The surface covered by this antibody Fv is a mixed one, where strands and neighbouring loops of the target present arginines, acidic residues and a patch of greasy side chains side by side. The target is acylphosphatase from Pandoraea, and the sequence shown may be one domain of it. Structures and outcomes alike are computed: binding is estimated from modelled interfaces, and nothing here has been measured.

The target chain reads: MTAWQIIVRGQVQGVGYRAACVVQAQRLGLRGWVRNRRDGSVQALVLGNETQLQAMREWMQVGPCGAHVDACEIAVLDENLVDDADSASFHIRVTE

The starting binder, heavy chain (HC) then light chain (LC), reads: VH: EVQLVESGGGLVQPGRSLRLSCAASGFTFSDYIMHWVRQAPGKGLEWVSGIARRTGRAGYADSVKGRFTISRDNAKNSLYLQMNSLRAEDTALYYCAKDLYGSGSYVGAIAVWGQGTMVTVSS VL: DIQMTQSPSSVSASVGDRVTITCRATQGISDMLAWYQQKPGKAPKLLIYAASSLQSGVPSRFSGSGSGTDFTLTISSLQPEDFATYYCQQYFGYRWTFGGGTKVEIK

Co-folded model of the target and the binder:
């Protein structure tokens, strides 16, 4: 299992992006979370295998209808440092 | 006020072991990922290791993986670094470091640094 | 791994001068960049996080800017107590990396 951080910027808040992330992540079998950031970006911590993570990244570069993604940045994380509560499901976290 | 106080440094021969401690106060220790960062004399900063808030799971820099073990005792507000098979290149000032973010975030910048404890490894 | 290239390696400046230090990442890191000040014989101190957010207690003459790969720390009017080495650090990826440092010397 691997962990990625994904941050998308653009017209990504107020367009159902987080809810769509939950649906897509559950469909792919991913764990983690998604939240809005106060700077207007959407941040996700995503756990799965590399194939699942690549599929999620590709989807997040587009997002739901109404989103306009200007940037999508990823980094590999150490899954050992992820809280257990965040690896049990895929959920929305409160805005940062 | 947040305080981090390192101890356990010293002069040791290559191949020997040392155990560093960091006493934390002024914040809810169990809410934060904690780190060790080192600085060789006259050199820059190098991240060494980080440890999860509650699980004891840890990440390591490649240069120390397999030789160093980070641990924590949340009941004692203490962070530790067990350093085995020490080499001359491990000579550095070792800092205890508090992550910026509490529970609900992954990792951030380093909010607070301790004073450091010096480890010298020489023949 | 994400490498951070910091420039210049050193600068000599007079009190009151504007000093600019740059930091470049080998990939986009969003705004997940911090700046630290380290005075001789002391631990580093957080100045700026999230590229531009000033840490509490840091004088307003310090500012940060940038996003993606290119970042700048600016000291708008250098003071004698600003003699130090400055480091950038990315925290976008798991393996934190630091810039090589910029030593600021007061003439």
């Amino acid at each position: 299992m691997t962990a990625w951080q994904i941050i998308v910027r653009g017209q990504v808040q107020g367009v159902g992006y987080r809810a769509a992330c939950v649906v897509q992540a559950q469909r792919l079998g991913l764990r983690g979370w998604v939240r809005n950031r106060r700077d207007g970006s959407v941040q996700a911590l995503v756990l799965g295998n590399e194939t699942q993570l690549q599929a999620m990244r590709e989807w997040m570069q587009v997002g739901p209808c109404g989103a306009h993604v200007d940037a999508c940045e990823i980094a590999v994380l150490d899954e050992n440092l992820v809280d257990d509560a965040d690896s049990a499901s895929f959920h929305i976290r409160v805005t940062e | 006020e947040v305080q981090l106080v390192e101890s356990g440094g010293g002069l040791v021969q290559p191949g020997r072991s040392l155990r560093l401690s960091c006493a934390a106060s002024g914040f809810t220790f169990s809410d934060y990922i904690m780190h060790w960062v080192r600085q060789a004399p006259g050199k820059g900063l190098e991240w060494v290791s980080g440890i999860a808030r509650r699980t004891g799971r840890a990440g390591y820099a490649d240069s120390v993986k397999g030789r160093f073990t980070i641990s924590r005792d949340n009941a004692k507000n203490s962070l530790y670094l067990q350093m085995n098979s020490l080499r001359a290149e491990d000579t550095a000032l070792y800092y205890c470091a508090k992550d910026l973010y509490g529970s609900g975030s992954y990792v951030g910048a380093i909010a607070v640094w301790g004073q450091g404890t010096m480890v010298t490894v020489s023949s | 791994d994400i490498q951070m290239t910091q420039s210049p390696s050193s600068v000599s400046a007079s009190v009151g001068d504007r000093v600019t230090i740059t930091c470049r990442a080998t990939q986009g890191i969003s705004d997940m960049l911090a700046w630290y000040q380290q005075k001789p014989g002391k631990a580093p101190k957080l100045l700026i996080y999230a590229a531009s957010s000033l840490q509490s207690g840091v004088p307003s003459r310090f500012s940060g800017s940038g996003s993606g790969t290119d970042f700048t720390l600016t000291i708008s009017s250098l003071q004698p107590e600003d003699f130090a080495t400055y480091y950038c650090q990315q925290y976008f990826g798991y393996r934190w990396t630091f810039g090589g440092g910029t030593k600021v010397e007061i003439k």

Residues are numbered sequentially along each chain, not by an antibody scheme. In the starting model, HC CDR-H2 works along the target loop around Asn80 to Asp84, where Arg53 pairs with Asp83 and Arg57 with Asp84. In CDR-H3, Tyr106 lies against target Leu45, Leu77, Leu81 and Val82. The light chain covers the strand side: Asp31 pairs with target Arg37, while Met32 and Phe92 rest on Gln5 and Ile7. This design is the first current lead.

The first variant carries one mutation in CDR-H3, HC glycine 104 to arginine. The modelled interaction gets stronger, and the variant becomes the current lead. Gly104 offers only a backbone hydrogen bond to target Arg93. Arg104 keeps that bond and adds a salt bridge with target Glu96, lying against it as well. The likely reason is charge: a positive side chain now meets an acidic residue that had no partner.

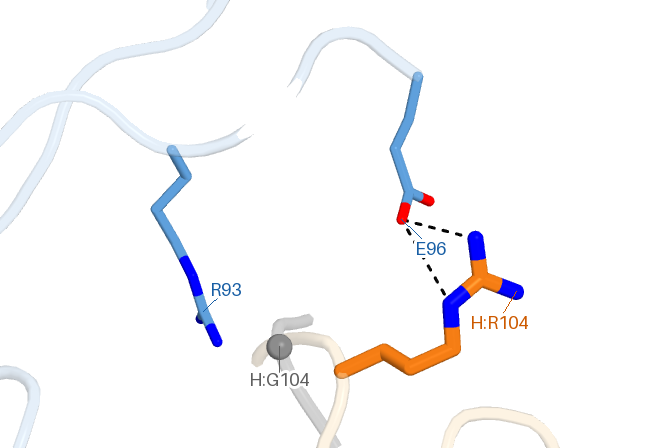
Close-up of HC glycine 104 to arginine, with the old side chain in gray, the new one in orange and target residues Arg93 and Glu96 in blue. Here and below, any dashes link polar atoms that lie close in one sampled model; the discussion ignores those that don't recur across predictions.

The next variant changes the light chain at three places: isoleucine 29 to phenylalanine in CDR-L1, and phenylalanine 92 to leucine and tyrosine 94 to threonine in CDR-L3. Predicted affinity falls sharply, and the current lead stays. In the lead, Ile29 only grazes target Glu73. Phe92 lies across Gln5, Ile7, Glu73, Ile74 and Ala75, with a backbone hydrogen bond to Gln5, and Tyr94 rests on Leu77 and Asp78 while its backbone bonds to that of Val76. The model finds no trustworthy placement for the new side chains, so their contacts cannot be read. Loss of aromatic bulk in CDR-L3 may contribute, but the mutations are not separated.

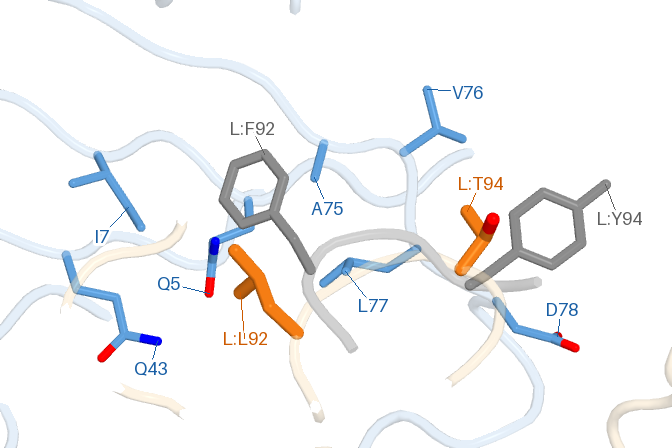
Close-up of LC phenylalanine 92 to leucine and tyrosine 94 to threonine, with target residues Gln5, Ile7, Gln43, Ala75, Val76, Leu77 and Asp78.

HC tyrosine 106 to glycine, in CDR-H3, is tested alone. It is predicted to be deleterious, and the current lead is kept. Tyr106 rests on target Leu45, Leu77, Leu81 and Val82, and its side chain hydrogen-bonds to the backbone of Asp78. Gly106 has no side chain to do either and makes only slight contact with Asp86. LC Tyr94 picks up Leu81 but gives up its contacts with Val76 and Asp78. The fall plausibly reflects an aromatic side chain missing from a hydrophobic patch.

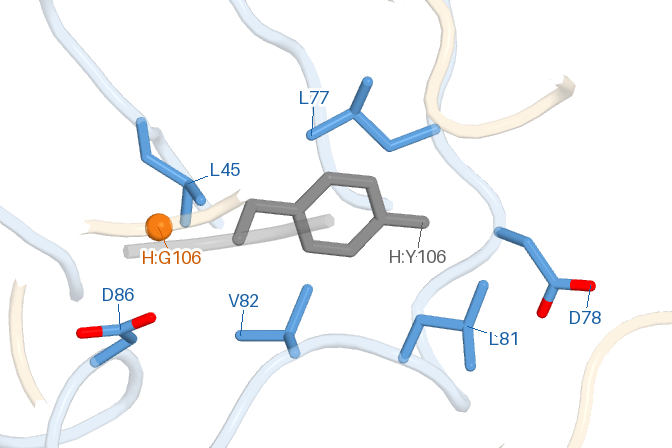
Close-up of HC tyrosine 106 to glycine, with target residues Leu45, Leu77, Asp78, Leu81, Val82 and Asp86.

Three heavy-chain mutations come together next: alanine 58 to leucine and glycine 59 to tyrosine in CDR-H2, and arginine 104 to histidine in CDR-H3. The modelled interaction gets much weaker, so the lead does not change. Ala58 uses its backbone to hydrogen-bond to target Asn80, and Gly59 sits close to Asp78 and Leu81 without a firm contact. Arg104 holds the salt bridge with Glu96. None of the replacements settles into a reliable position. Bulkier residues at 58 and 59 may crowd this small-residue stretch, though the result cannot be assigned to any one mutation.

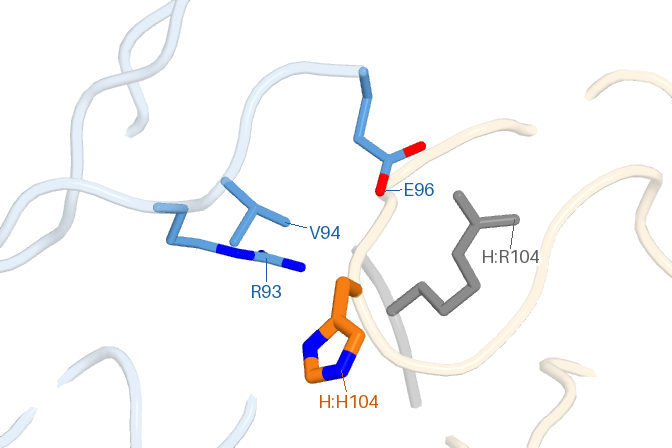
Close-up of HC arginine 104 to histidine, with target residues Arg93, Val94 and Glu96.

This variant combines HC alanine 52 to phenylalanine in CDR-H2 with LC serine 30 to tryptophan in CDR-L1 and LC glycine 93 to threonine in CDR-L3. A large drop in predicted affinity follows, and the current lead holds. Ala52 rests on target Leu81. Ser30 hydrogen-bonds to Arg9 and Arg37, with a further backbone bond to Glu73, and Gly93 passes close to Ala75, Val76 and Leu77. The variant's pose is too uncertain to show what replaces these contacts. All three side chains grow, so crowding is a reasonable suspicion, but no more than that.

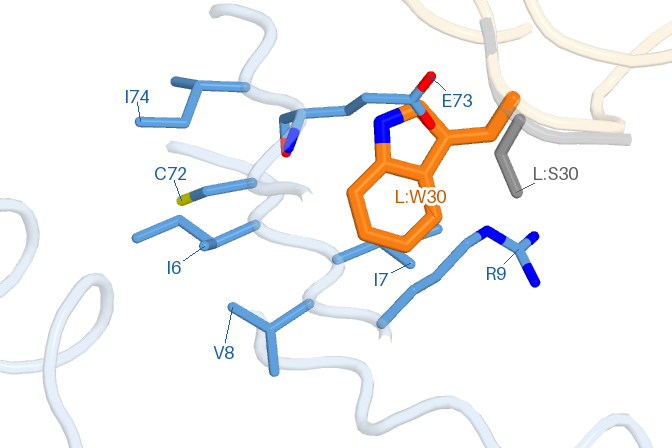
Close-up of LC serine 30 to tryptophan, the variant laid onto the earlier design's pose, with target residues Ile6, Ile7, Val8, Arg9, Cys72, Glu73 and Ile74.

Here HC arginine 57 becomes phenylalanine in CDR-H2, HC serine 105 becomes threonine in CDR-H3, and LC aspartate 31 becomes methionine in CDR-L1. The combination is predicted to be strongly deleterious and is not carried forward. Arg57 forms a salt bridge with target Asp84 and hydrogen-bonds to the backbone of Asn80 and Val82. Asp31 pairs with Arg37, despite sitting near the like-charged Asp39, and Ser105 merely skirts Arg35 and Arg93. The new contacts are unresolved. Two charged partners are replaced by uncharged side chains, which probably hurts, although their shares remain unknown.

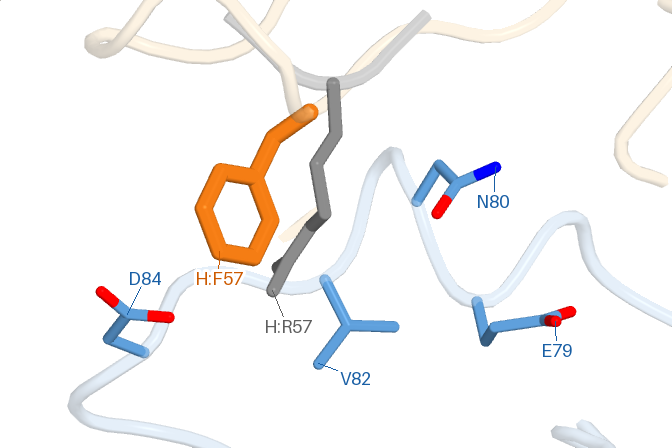
Close-up of HC arginine 57 to phenylalanine, with target residues Glu79, Asn80, Val82 and Asp84.

Two neighbours in CDR-H3 change, HC arginine 104 to leucine and serine 105 to arginine, along with LC phenylalanine 92 to glycine in CDR-L3. Predicted affinity falls by a large margin, and the lead remains in place. Leucine cannot form the salt bridge that Arg104 makes with target Glu96, and glycine cannot supply the broad surface that Phe92 lays over Gln5, Ile7, Glu73, Ile74 and Ala75. Those losses may matter together. The model gives no dependable view of the altered interface, and Ser105 had little contact to lose.

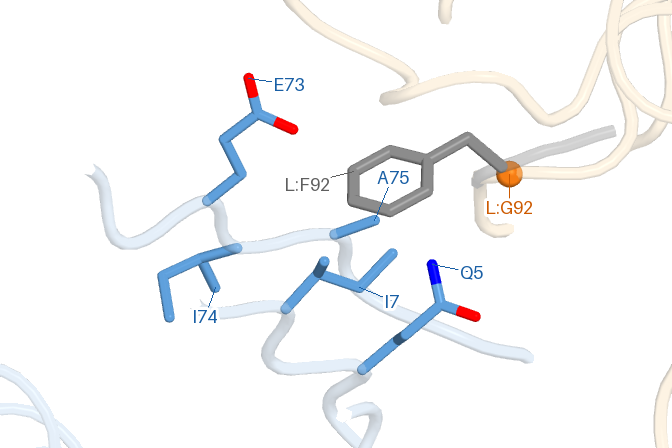
Close-up of LC phenylalanine 92 to glycine, with target residues Gln5, Ile7, Glu73, Ile74 and Ala75.

HC tyrosine 106 to valine returns to the CDR-H3 position, again as a single mutation. The modelled interaction gets much weaker, and the current lead stands. Val106 is hydrophobic but small, and it makes only light contact with target Trp33 and Leu45. The contacts of Tyr106 with Leu77, Leu81 and Val82 go, as does its hydrogen bond to the Asp78 backbone. Greasiness without aromatic size seems insufficient here. Why valine fares worse than glycine is not explained by the contacts.

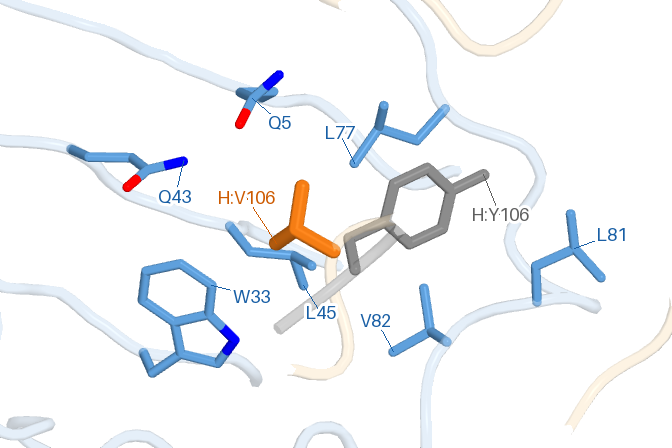
Close-up of HC tyrosine 106 to valine, with target residues Gln5, Trp33, Gln43, Leu45, Leu77, Leu81 and Val82.

The same residue is then given a charge, HC tyrosine 106 to aspartate. This mutation is predicted to be deleterious, leaving the lead as it was. Asp106 gains a salt bridge with target Arg35 but comes close to Glu96, which has the same charge. HC Ser105 gains a hydrogen bond to Asp86, while HC Arg53 no longer rests on Asp83. The new salt bridge apparently does not make up for the lost aromatic contact with the leucines and Val82.

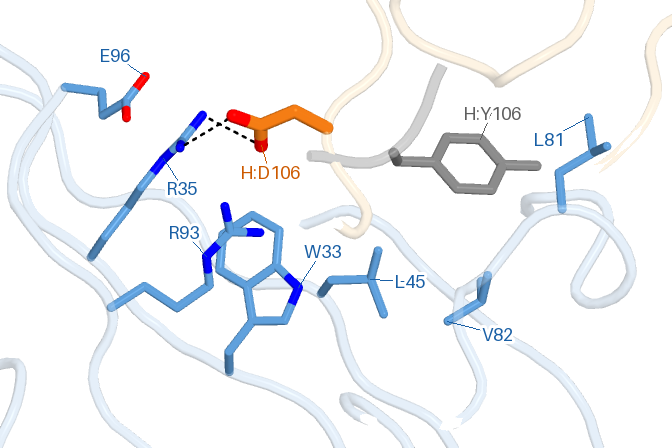
Close-up of HC tyrosine 106 to aspartate, with target residues Trp33, Arg35, Leu45, Leu81, Val82, Arg93 and Glu96.

Another triple variant joins HC arginine 57 to asparagine in CDR-H2 with LC serine 30 to proline and LC aspartate 31 to histidine in CDR-L1. Predicted affinity drops steeply, and the lead is unchanged. Asn57 still rests on target Asn80 but loses the salt bridge with Asp84 and the bonds to the loop backbone. Pro30 lies on Ile7 and Glu73 without Ser30's hydrogen bonds to Arg9 and Arg37. His31 contacts Asp39 instead of pairing with Arg37. Lost charge pairing is a fair inference for the group, not a verdict on any single change.

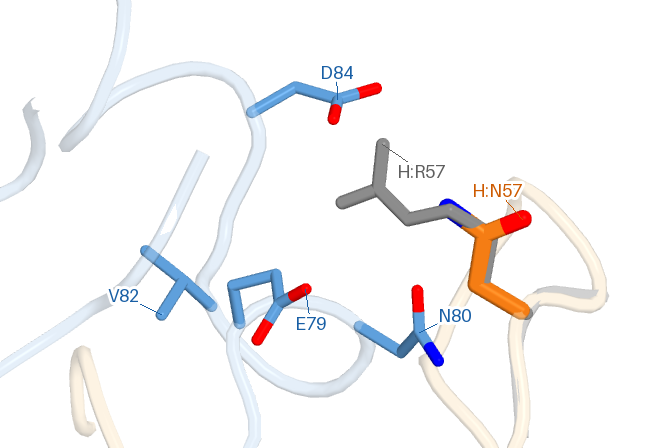
Close-up of HC arginine 57 to asparagine, with target residues Glu79, Asn80, Val82 and Asp84.

HC isoleucine 33 to leucine in CDR-H1, HC serine 105 to glycine in CDR-H3 and LC methionine 32 to aspartate in CDR-L1 make up the next variant. It is predicted to be strongly deleterious, so the current lead persists. Met32 rests on target Gln5 and Ile7; Asp32 exchanges this for a salt bridge with Arg37. Ile33 and Ser105 had only marginal contacts. Elsewhere, HC Tyr106 moves from Leu45 and Leu77 toward Trp33, Arg35 and Arg93. A charged side chain is probably a poor substitute beside Ile7, but three mutations are mixed here.

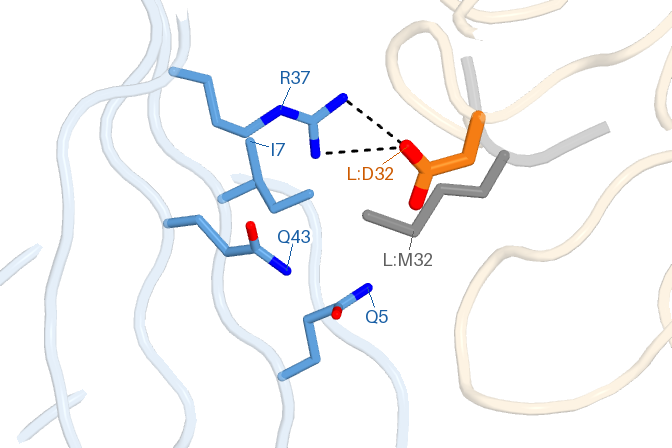
Close-up of LC methionine 32 to aspartate, with target residues Gln5, Ile7, Arg37 and Gln43.

Next come HC isoleucine 33 to tryptophan in CDR-H1, HC isoleucine 51 to asparagine in CDR-H2 and LC aspartate 31 to glycine in CDR-L1. The modelled interaction weakens greatly, and the variant is set aside. Both isoleucines have just a fringe contact with target Leu81, whereas Asp31 holds a salt bridge with Arg37 that glycine cannot make. That missing charge may contribute. The new arrangement is not modelled reliably, and the separate effects stay open.

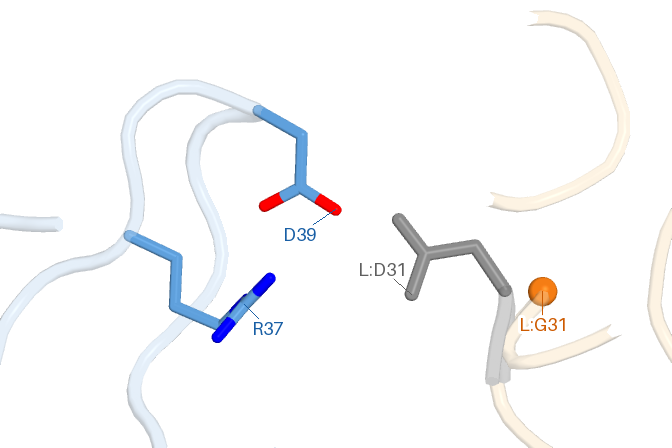
Close-up of LC aspartate 31 to glycine, with target residues Arg37 and Asp39.

LC serine 30 to threonine is a small, single change in CDR-L1. Predicted affinity falls, and the lead is retained. Ser30 hydrogen-bonds to target Arg9 and Arg37, and its backbone bonds to Glu73. Thr30 rests on Ile7 and Glu73 instead, with those hydrogen bonds gone, and neighbouring LC Met32 loses its contact with Ile7. The extra bulk seems to cost polar contact with the two arginines.

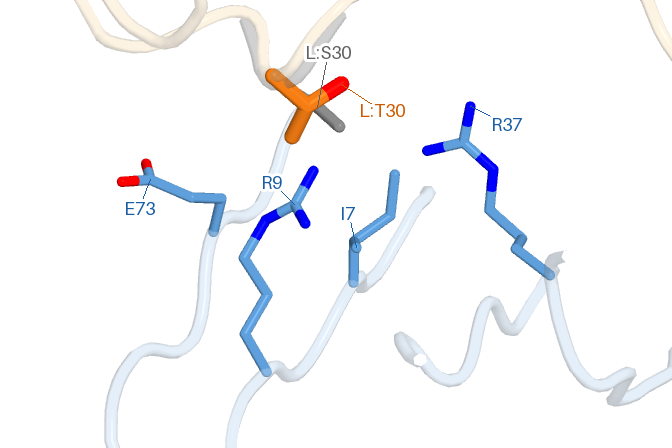
Close-up of LC serine 30 to threonine, with target residues Ile7, Arg9, Arg37 and Glu73.

This variant holds HC serine 105 to alanine in CDR-H3, LC serine 30 to aspartate in CDR-L1 and LC tyrosine 94 to asparagine in CDR-L3. Predicted affinity rises, and the variant becomes the current lead. Asp30 forms salt bridges with target Arg9 and Arg37 and rests on Ile7, while LC Asp31 now reaches Arg9 too. Asn94 keeps Leu77 and Asp78, adds Leu81, and hydrogen-bonds to the Asp78 backbone. HC Tyr106 gives up its own bond there and its contact with Leu81, but gains Trp33. Ala105 still makes little contact. Added negative charge facing two arginines is a likely contributor, but the three mutations are not tested apart.

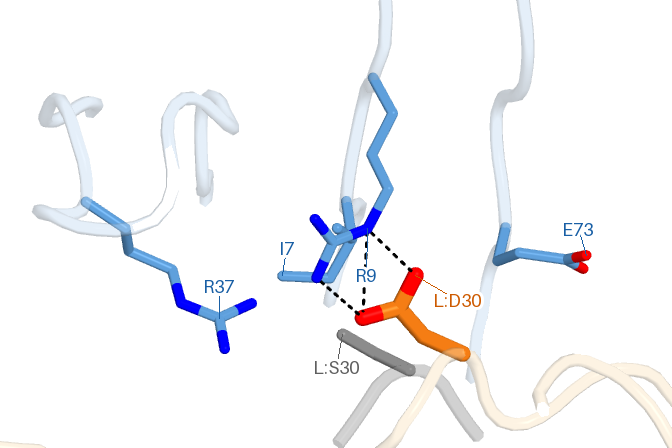
Close-up of LC serine 30 to aspartate, with target residues Ile7, Arg9, Arg37 and Glu73.

From this new lead, HC threonine 55 becomes serine in CDR-H2, HC tyrosine 106 becomes alanine in CDR-H3, and LC arginine 95 becomes leucine in CDR-L3. Predicted affinity falls sharply, and the lead is kept. Position 55 lies at the edge of target Asp84 before and after. Tyr106 covers Trp33, Leu45, Leu77 and Val82, but Ala106 barely reaches Leu77. Arg95 pairs with Asp78, and Leu95 finds no lasting contact. Losing an aromatic surface and a charge pair together plausibly explains much of the fall, without dividing it between them.

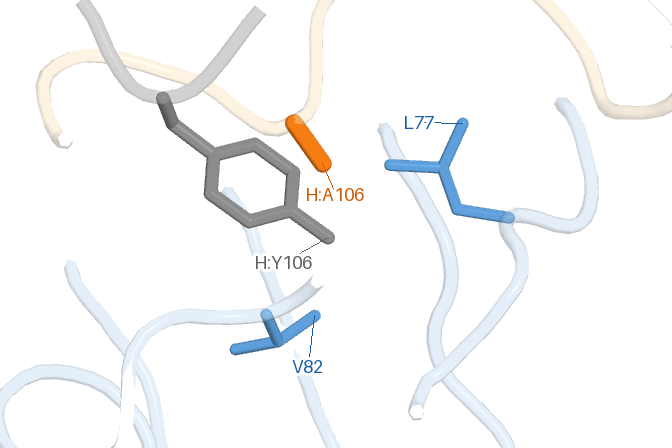
Close-up of HC tyrosine 106 to alanine, the old binder laid onto the new pose, with target residues Leu77 and Val82.

The overall best design therefore carries HC arginine 104 and alanine 105 with LC aspartate 30 and asparagine 94. Its predicted affinity is far better than that of the starting design, and its modelled interface is confident. It reads: VH: EVQLVESGGGLVQPGRSLRLSCAASGFTFSDYIMHWVRQAPGKGLEWVSGIARRTGRAGYADSVKGRFTISRDNAKNSLYLQMNSLRAEDTALYYCAKDLYGSRAYVGAIAVWGQGTMVTVSS VL: DIQMTQSPSSVSASVGDRVTITCRATQGIDDMLAWYQQKPGKAPKLLIYAASSLQSGVPSRFSGSGSGTDFTLTISSLQPEDFATYYCQQYFGNRWTFGGGTKVEIK

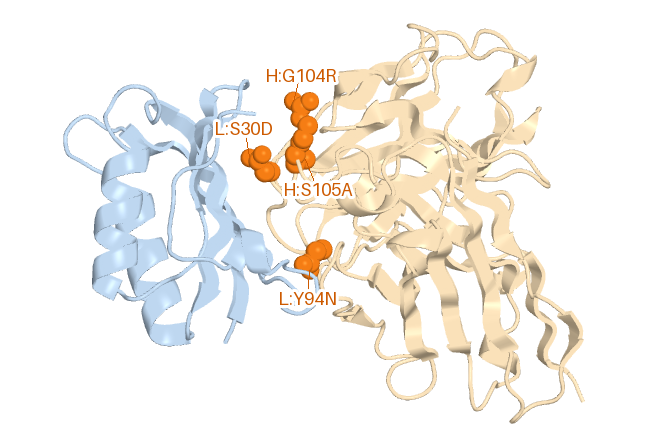
The whole final complex, with the target in pale blue, the binder in pale orange and the side chains that differ from the start as orange spheres.

Taken together, the predictions favor a binder that matches each part of this surface in kind. At HC 106 they favor a large aromatic: tyrosine covers target Leu45, Leu77 and Val82, and glycine, valine and aspartate each do worse alone. The target's arginines, Arg9 and Arg37, appear to want negative charge from LC 30 and 31. At LC 30, threonine alone is unfavorable, while aspartate appears in an improved group; at LC 31, every replacement of aspartate sits in a losing group, so its own weight is unproven.

The acidic loop calls for positive charge. HC Arg53 and Arg57 pair with target Asp83 and Asp84, and LC Arg95 with Asp78; changes at 57 and 95 accompany large predicted losses, but never in isolation, and 53 is untested. HC arginine 104 helps on its own, apparently through Glu96, although that salt bridge is not among the final model's contacts. On the strand side, LC Met32 and Phe92 suit Gln5 and Ile7 as hydrophobic side chains, again with only grouped evidence. LC Asn94 looks compatible with the loop near Asp78, and HC 105 offers little clear guidance.

What the predictions advise against is shrinking or charging HC 106, and adding bulk at LC 30 in place of polar contact. Greater caution also seems sensible with larger side chains at HC 52, 58 and 59, and with removing the charged partners of the target's arginines and aspartates, until each change is examined alone.